What an antibody needs to hold the phage tail assembly chaperone TAC

The most distinctive feature of this site is a methionine, a glycine and a second methionine in a row, where a target helix gives way to a loop. The target is the phage tail assembly chaperone protein, TAC, and the binder is an antibody Fv with a heavy chain (HC) and a light chain (LC). Every structure and every outcome here is computed by a prediction model; none has been tested at the bench.

Target sequence: MQILKISIPELDKKPFQVPTSNKNVKEMYRYQLAVATLTNNITDENYAEQSLKLMDTSFDYLKDVLKLTDKQIKIIDEEMDLDGMQKIINKVSARLMGMSEEEADSLDSEETEAGE
Starting antibody, HC and LC: VH: EVQLQESGPSLVKPSQTLSLTCSVTGDSITSGFWSWIRKFPGNKLEYMGYIDYDGDTDYHPSLKSRISITRDTSKNQYYLQLNSVTTEDTATYYCASILRMVWGAGTTVTVSS VL: DIVLTQSPATLSVTPGDSVSLSCRASQSVNVWLHWYQQKSHESPRLLIKYAKFLESGIPSRFSGSGSGTDFTLSINSVETEDFGMYFCQQTMLILATFGGGTKLEIK

The two are predicted to dock like this:
Amino acid sequence: MQILKISIPELDKKPFQVPTSNKNVKEMYRYQLAVATLTNNITDENYAEQSLKLMDTSFDYLKDVLKLTDKQIKIIDEEMDLDGMQKIINKVSARLMGMSEEEADSLDSEETEAGE
Amino acid sequence: EVQLQESGPSLVKPSQTLSLTCSVTGDSITSGFWSWIRKFPGNKLEYMGYIDYDGDTDYHPSLKSRISITRDTSKNQYYLQLNSVTTEDTATYYCASILRMVWGAGTTVTVSS
Amino acid sequence: DIVLTQSPATLSVTPGDSVSLSCRASQSVNVWLHWYQQKSHESPRLLIKYAKFLESGIPSRFSGSGSGTDFTLSINSVETEDFGMYFCQQTMLILATFGGGTKLEIK
């Protein structure tokens, strides 16, 4: 079982140690399924409620996989916007899917060019 | 290096059950997700379903009533069973690991009387 | 299910032309979108993984772009060995899906 070293300097100077365990891969896919389900169910009437659920689901995913401390949770909650949080999510998921750290880091550089 | 190889009959009669075997080498099927995919003569691909590391399965909705994917971890093999086949099930069948992006060579199955 | 719609269905070109193939998803697949080439009687060949990353051994004339719902595979200066079928595939969900394919054929 490989243990990934995932650098997220906004949260910790030391890389996170993330095993490619069945549990972590399963959490990644549960997250992706939840996002797809919640996004598919969004209406004008439930937009705020579904957006809050997506944010809570995103926090739960990162907490479980990265084993975030209360201080790190607070950094995400109080010092980052949604784009910053989404970049962390994308990097963690890409690494669990098998991308190298260099490949996962280059996701950030192209998001601004791809548009919607 | 992960390798997958399909085996089974090349000809099946309508109304019978199609049974295929995927033999996996270079990794254990108790890790990851192991799938069956088929390509129809019109070059359309269909993801049929998968079996995961826990032995849990999920299937394409159009196939749920007649598909079964099983495994034998001691042989490092997983299997496709497709019941009540018709000529529309004529296709090349592939086993694959989508997360590892590795495909078998494929086996062509013709459903004909 | 996430539906992937590829266009055009058929693209007739002369070797040396540059082409772009489109794949549109019914909902966001983030960057978990891959491109395959398949020639008759062969297994699919991975070209581009994660929307934009060229697979090892694939010629640099192939490139990919996009995220979310709109993705493009580009071939700069098509060569005779490039004719065949091209498929996009999403792996945002475990129950993956494929696009309907684009046939690249000689004019």

Residues are numbered sequentially along each chain. The three residues are target Met97, Gly98 and Met99. Around them lie a helix running from Asn22 to Asn40, the helix end from Asn90 to Leu96, and a further helix from Glu103 to Glu110. At the start, HC leans on Tyr29, Asn22 and Lys26, while LC covers the methionines and Leu107. Each design below is compared with the template, meaning the best design so far.

Problem: What happens when HC Leu99 to Arg and LC Asn30 to Phe are made together? Leu99, in the third HC loop, packs against target Tyr29. Asn30, in the first LC loop, hydrogen-bonds to target Asn90.

Solution: The design ranks higher and becomes the template. Arg99 now lies along Val25 and hydrogen-bonds to the backbone of Leu96, while Phe30 covers Asn90 and Leu107. A likely contributor is the nonpolar ring that Phe30 offers Leu107, where asparagine is polar. The two changes arrive together, so neither can claim the gain alone.

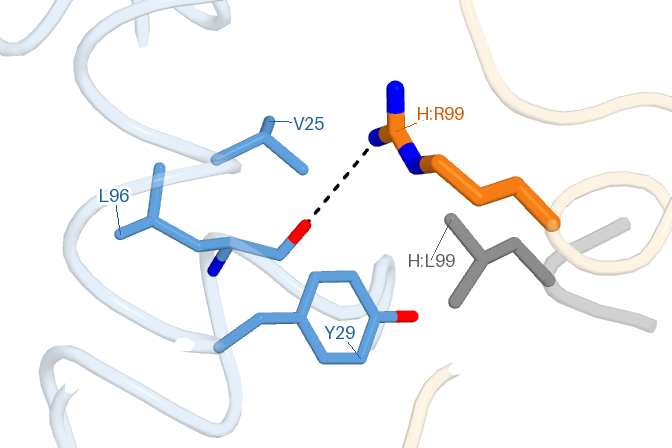
HC Leu99 to Arg, with target Val25, Tyr29 and Leu96; the old side chain is gray, the new one orange and the target blue. Only one of the repeated predictions is pictured each time, with dashes for its possible hydrogen bonds; only those that persist from model to model count as bonds in the text.

Problem: Does HC Thr30 to Ile matter? Thr30 sits in the first HC loop, at the rim of the interface, and only grazes target Asn22.

Solution: It is predicted to be neutral, and the template stays as it is. Ile30 makes the same marginal contact with Asn22. Swapping a small polar side chain for a greasy one probably counts for little where so little of the target is within reach.

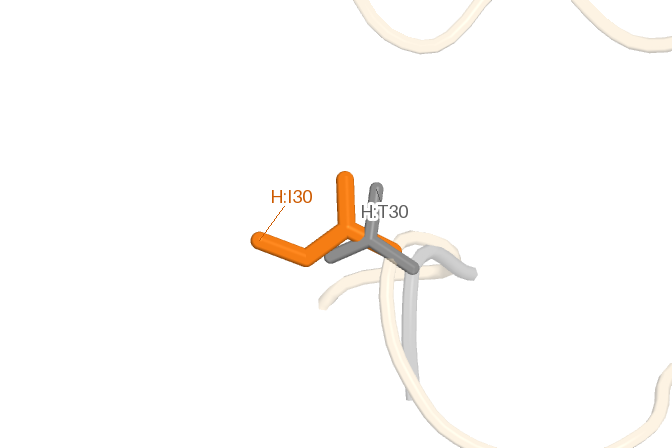
HC Thr30 to Ile, with no target residue close enough to be drawn.

Problem: How does the template respond to HC Gly32 to Leu combined with LC Phe30 to Arg? Gly32 is in the first HC loop, just brushing Asn22. Phe30 packs on target Asn90 and Leu107.

Solution: Computed binding goes down sharply, and the template is kept. The model cannot place either new side chain with confidence, so there are no dependable new contacts to describe. Arginine is charged and lacks the aromatic ring that covered Leu107, which may be part of the cost. How much belongs to Leu32 cannot be told from this pair.

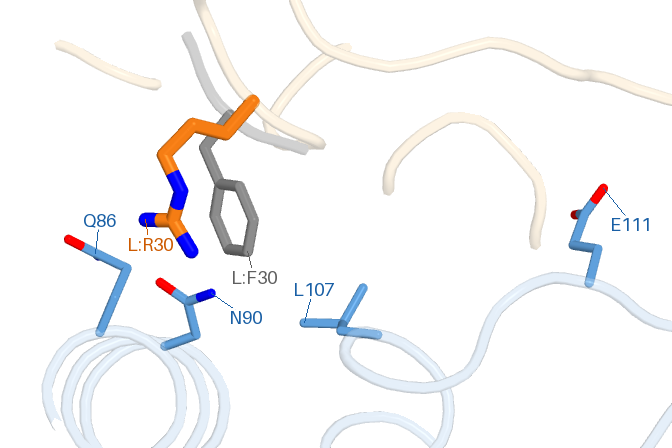
LC Phe30 to Arg, with target Gln86, Asn90, Leu107 and Glu111.

Problem: What does LC Tyr50 to Trp do beside the two methionines? Tyr50, in the second LC loop, packs on Met97 and Met99, and its side chain hydrogen-bonds to the backbone of Met97.

Solution: This is a better predicted binder, and Trp50 joins the template. The hydrogen bond disappears, as does the packing on Met97; Trp50 lies against Gly98 and Met99 instead. Nearby, LC Trp32 gives up its packing on target Gln32, and LC Phe53 its packing on Met99. The larger aromatic surface of tryptophan plausibly outweighs these losses.

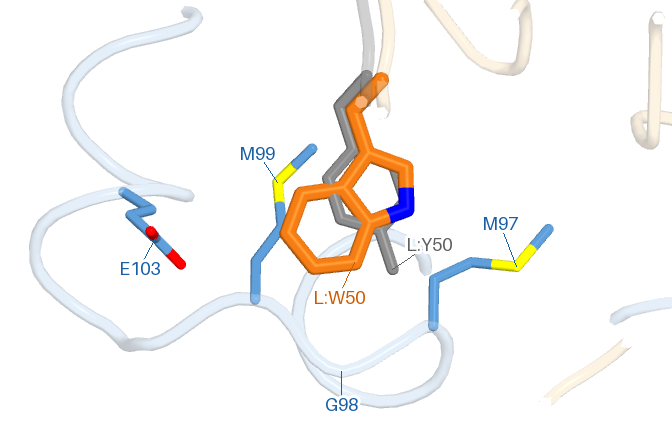
LC Tyr50 to Trp, with target Met97, Gly98, Met99 and Glu103.

Problem: Can proline stand in at LC position 30? The change is Phe30 to Pro, and the phenylalanine covers target Asn90 and Leu107.

Solution: The design ranks lower, so Phe30 stays. Pro30 keeps no steady contact with the target. Proline is smaller and not aromatic, and it probably cannot fill the space that phenylalanine occupies.

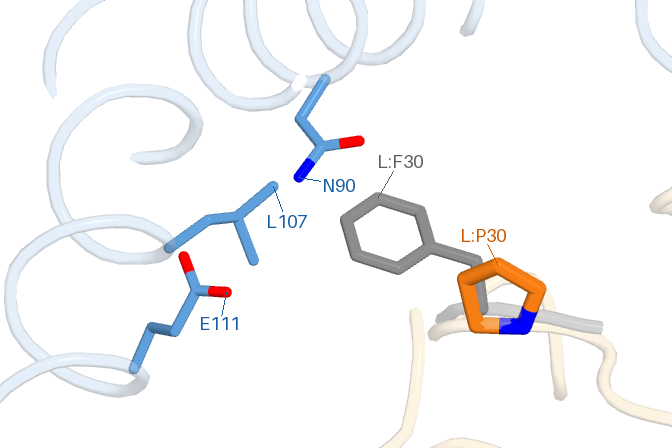
LC Phe30 to Pro, with target Asn90, Leu107 and Glu111.

Problem: What if LC Trp32 to Leu is made in the first LC loop? Trp32 hydrogen-bonds to target Gln32 and packs on Ser93, Ala94, Met97 and Met99.

Solution: It is predicted to be strongly deleterious, and the template keeps its tryptophan. Leu32 reaches only Met97. Leucine is greasy enough for a methionine, but it is much smaller than tryptophan and has no polar group to hydrogen-bond with Gln32, which likely explains the drop.

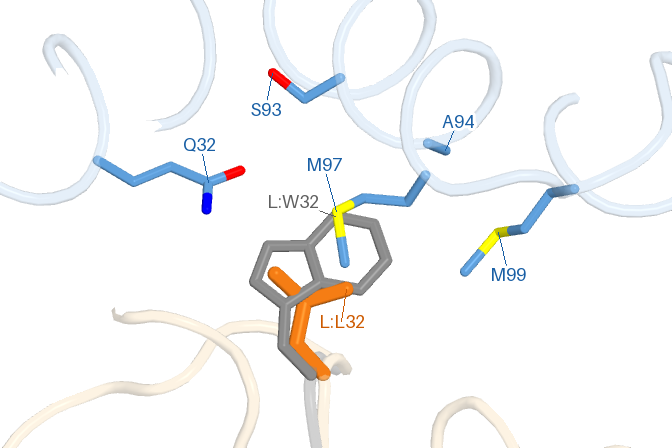
LC Trp32 to Leu, with target Gln32, Ser93, Ala94, Met97 and Met99.

Problem: How do HC Ser31 to Tyr and HC Phe33 to Ile fare as a pair? Both lie in the first HC loop. Ser31 skims Asn22, and Phe33 packs on target Tyr29.

Solution: The design ranks level with the template, which does not change. Tyr31 still only skims Asn22, and Ile33 still packs on Tyr29. Isoleucine is nonpolar like phenylalanine, which may be enough to preserve that contact.

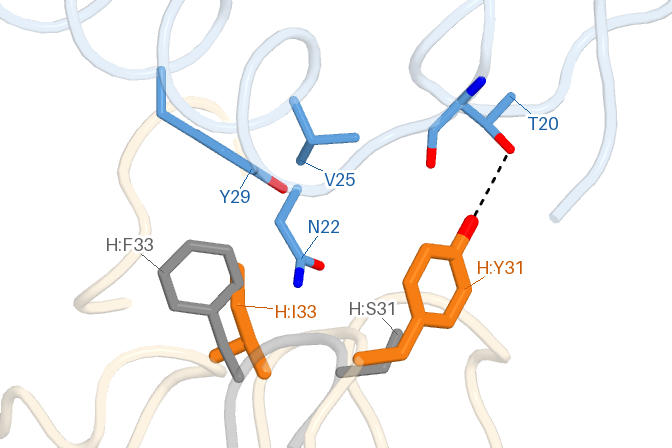
HC Phe33 to Ile and HC Ser31 to Tyr, with target Thr20, Asn22, Val25 and Tyr29.

Problem: What follows from LC Val31 to Leu together with LC Trp50 to Tyr? Val31 packs on target Leu107, and Trp50 on Gly98 and Met99.

Solution: The pair is predicted to bind far more weakly, and the template stands. Leu31 still packs on Leu107. Tyr50 recovers its hydrogen bond to the backbone of Met97 and touches Met99, LC Phe53 also packs on Met99, and LC Gln27 gains a hydrogen bond to Asn40. Against that, LC Phe30 loses Leu107. The smaller ring at position 50 probably costs something, as the earlier Tyr50 to Trp comparison suggests, but the contacts do not account for so large a fall, and the share due to Leu31 is unknown.

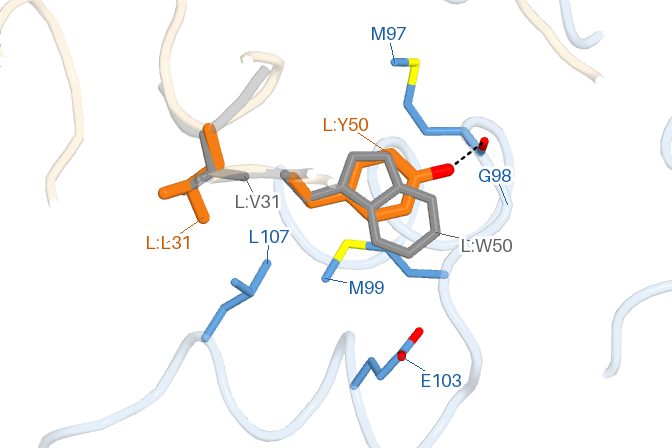
LC Trp50 to Tyr and LC Val31 to Leu, with target Met97, Gly98, Met99, Glu103 and Leu107.

Problem: What do HC Tyr53 to Phe and LC Thr91 to Ile do together? Tyr53, in the second HC loop, packs on target Asn22 and Lys26. Thr91, in the third LC loop, lies near Tyr29, Gln32 and Met97 with hardly any contact.

Solution: Computed binding goes up, and both changes enter the template. Phe53 covers the same two residues as the tyrosine did, while Ile91 now packs on Met97. Elsewhere, HC Arg99 adds Tyr29, LC Phe53 adds Met99 and LC Met92 adds Val35. A nonpolar side chain facing Met97 is a reasonable explanation, though the two changes are not separated.

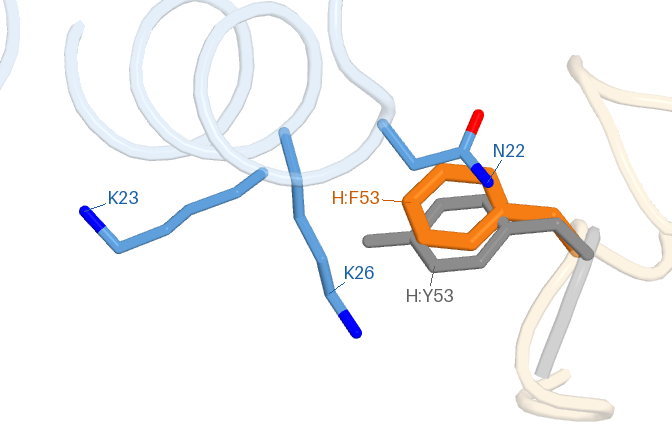
HC Tyr53 to Phe, with target Asn22, Lys23 and Lys26.

Problem: Are the two HC phenylalanines needed? This design makes Phe33 to Met and Phe53 to Thr. Phe33 packs on target Val25 and Tyr29, and Phe53 on Asn22 and Lys26.

Solution: The outcome is about even with the template, which is retained. Met33 holds on to Tyr29 only. Thr53 packs on Asn22 and hydrogen-bonds to it, but leaves Lys26, and the backbone hydrogen bond from HC Thr30 to Asn22 is lost. The new polar contact may offset some of the lost packing.

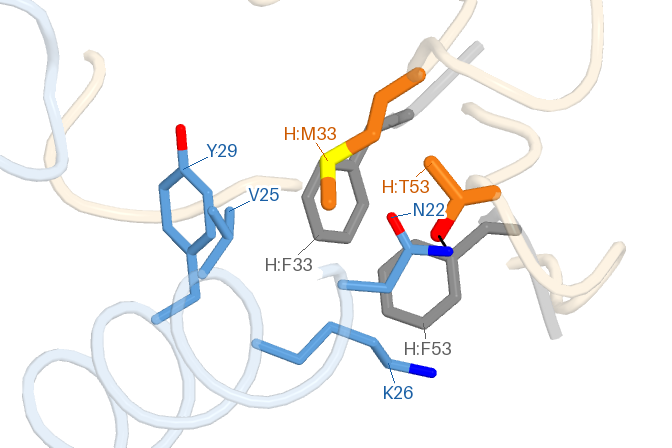
HC Phe33 to Met and HC Phe53 to Thr, with target Asn22, Val25, Lys26 and Tyr29.

Problem: What happens when LC Phe30 to Ser and LC Trp50 to Tyr are combined? Phe30 covers target Asn90 and Leu107, and Trp50 covers Gly98 and Met99.

Solution: This is a poorer predicted binder, and the template is unchanged. Ser30 has no steady contact. Tyr50 packs on Met99 and hydrogen-bonds to the backbone of Met97, and LC Lys52 hydrogen-bonds to the backbone of Ser106, but HC Thr30 loses its backbone bond to Asn22. The likely cost is lost aromatic surface, with the two positions' shares unresolved.

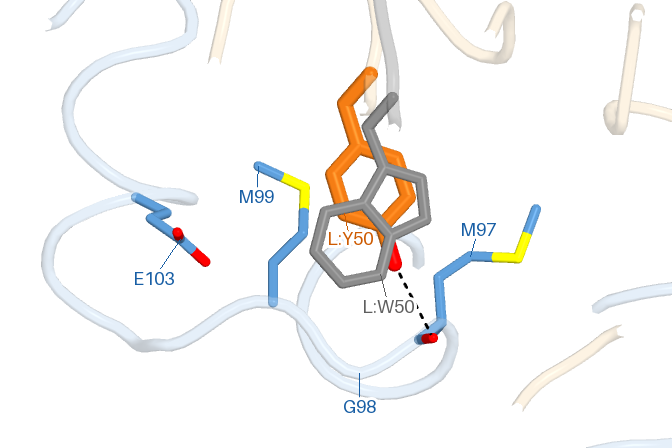
LC Trp50 to Tyr, with target Met97, Gly98, Met99 and Glu103.

Problem: Does HC Ser31 to Thr shift anything? Ser31 barely meets target Asn22.

Solution: No real difference is predicted, and the template remains. Thr31 has the same faint contact. The two side chains are both small and polar, so a level result is unsurprising.

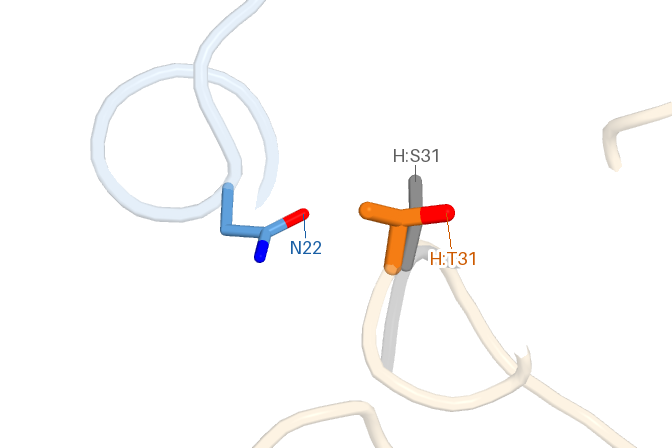
HC Ser31 to Thr, with target Asn22.

Problem: Would a greasy but non-aromatic side chain serve at LC position 30? The change is Phe30 to Leu, where the phenylalanine packs on target Asn90 and Leu107.

Solution: It is predicted to bind more weakly, and Phe30 is kept. Leu30 makes no steady contact, and LC Gln27 loses its packing on Ala36. Being nonpolar is apparently not enough here; the size and flat ring of phenylalanine seem to matter too.

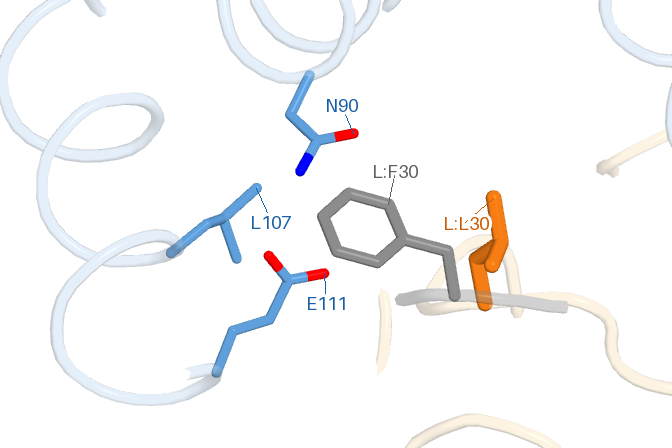
LC Phe30 to Leu, with target Asn90, Leu107 and Glu111.

Problem: What if the charge at HC position 99 is reversed? This design makes Arg99 to Glu along with HC Ser31 to Tyr. Arg99 packs on target Val25 and Tyr29 and hydrogen-bonds to the backbone of Leu96, while Ser31 only grazes Asn22.

Solution: The pair comes out about equal to the template, which is not replaced. Glu99 has no steady contact, and Tyr31 still just grazes Asn22. HC Gly32 gains a backbone hydrogen bond to Asn22, which may compensate in part. Arg99's visible contacts therefore seem to carry less weight than they suggest.

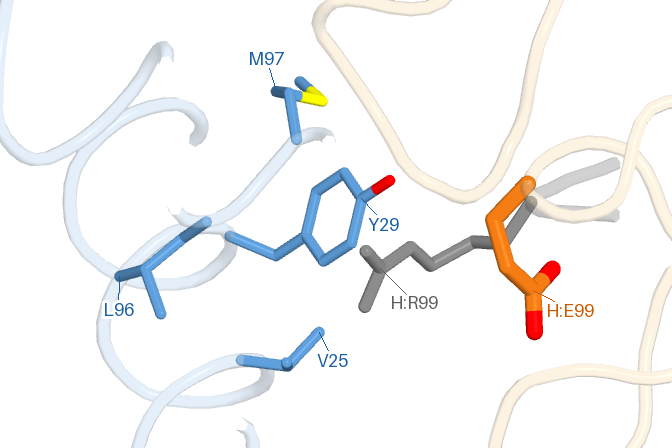
HC Arg99 to Glu, with target Val25, Tyr29, Leu96 and Met97.

Problem: How does the template take HC Thr30 to Ile with LC Ile91 to Leu? Thr30 now makes a backbone hydrogen bond to target Asn22, and Ile91 packs on Met97.

Solution: The design ranks lower, leaving the template in place. Ile30 only skims Asn22, without the backbone bond. Leu91 has just a faint contact with Tyr29, Gln32 and Met97, and HC Arg99 no longer packs on Tyr29. Isoleucine and leucine are equally greasy, so their different shapes may matter, but the pair does not show which change does the harm.

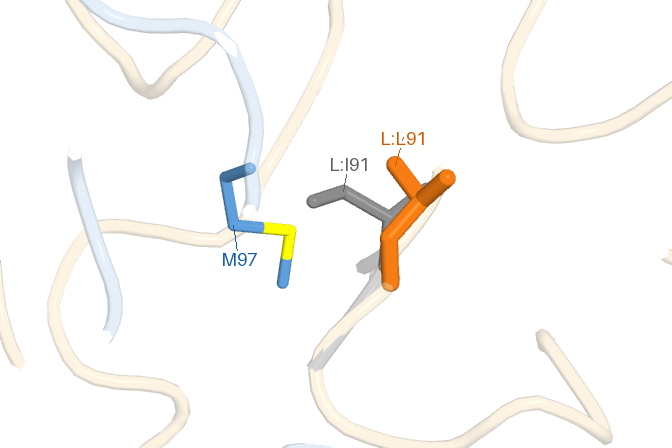
LC Ile91 to Leu, with target Met97.

The best design overall is therefore the template carrying HC Phe53 and Arg99 with LC Phe30, Trp50 and Ile91. It ranks far higher than the starting antibody.

Final antibody, HC and LC: VH: EVQLQESGPSLVKPSQTLSLTCSVTGDSITSGFWSWIRKFPGNKLEYMGYIDFDGDTDYHPSLKSRISITRDTSKNQYYLQLNSVTTEDTATYYCASIRRMVWGAGTTVTVSS VL: DIVLTQSPATLSVTPGDSVSLSCRASQSVFVWLHWYQQKSHESPRLLIKWAKFLESGIPSRFSGSGSGTDFTLSINSVETEDFGMYFCQQIMLILATFGGGTKLEIK

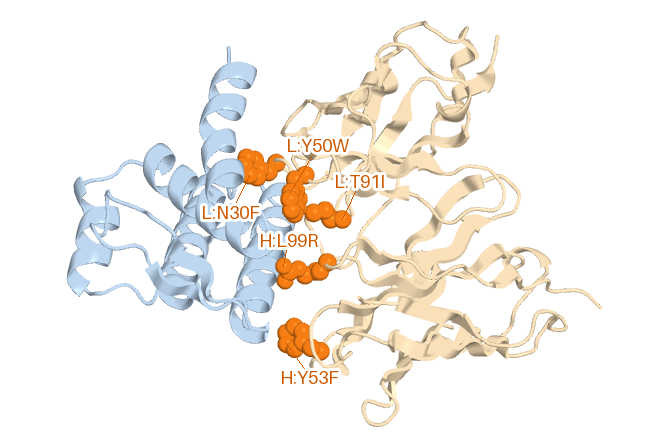
The whole final complex, with the target pale blue, the binder pale orange, and the side chains that differ from the start as orange spheres.

What does this target want from a binder? The predictions favor a broad aromatic surface from LC. Trp32 has the clearest case: it spans Ser93, Ala94, Met97 and Met99 and hydrogen-bonds to target Gln32, and leucine is a poor substitute. At position 50, tryptophan against Gly98 and Met99 is preferred to tyrosine, even though tyrosine gains a hydrogen bond. Position 30 wants phenylalanine over Asn90 and Leu107; proline and leucine each rank lower on their own, and arginine and serine do so in combination with other changes. At position 91, isoleucine against Met97 looks better than threonine or leucine, but both comparisons include a second change.

HC appears more forgiving. Position 33 accepts phenylalanine, isoleucine or methionine near Tyr29, and position 31 accepts serine, threonine or tyrosine. Position 53 tolerates threonine when Met33 is present. At position 99, glutamate with Tyr31 does as well as arginine, so a positive charge there is not clearly required. Isoleucine at position 30 is neutral alone in an earlier template, and its part in the later loss is unclear.

Charge pairing also features in the final model: HC Asp52, Asp54 and Asp56 face target Lys26, and LC Lys52 faces target Glu110. None of these was varied, so keeping them is prudent rather than proven. What the predictions advise against is trimming the LC aromatics, or trading them for small, charged or merely greasy side chains.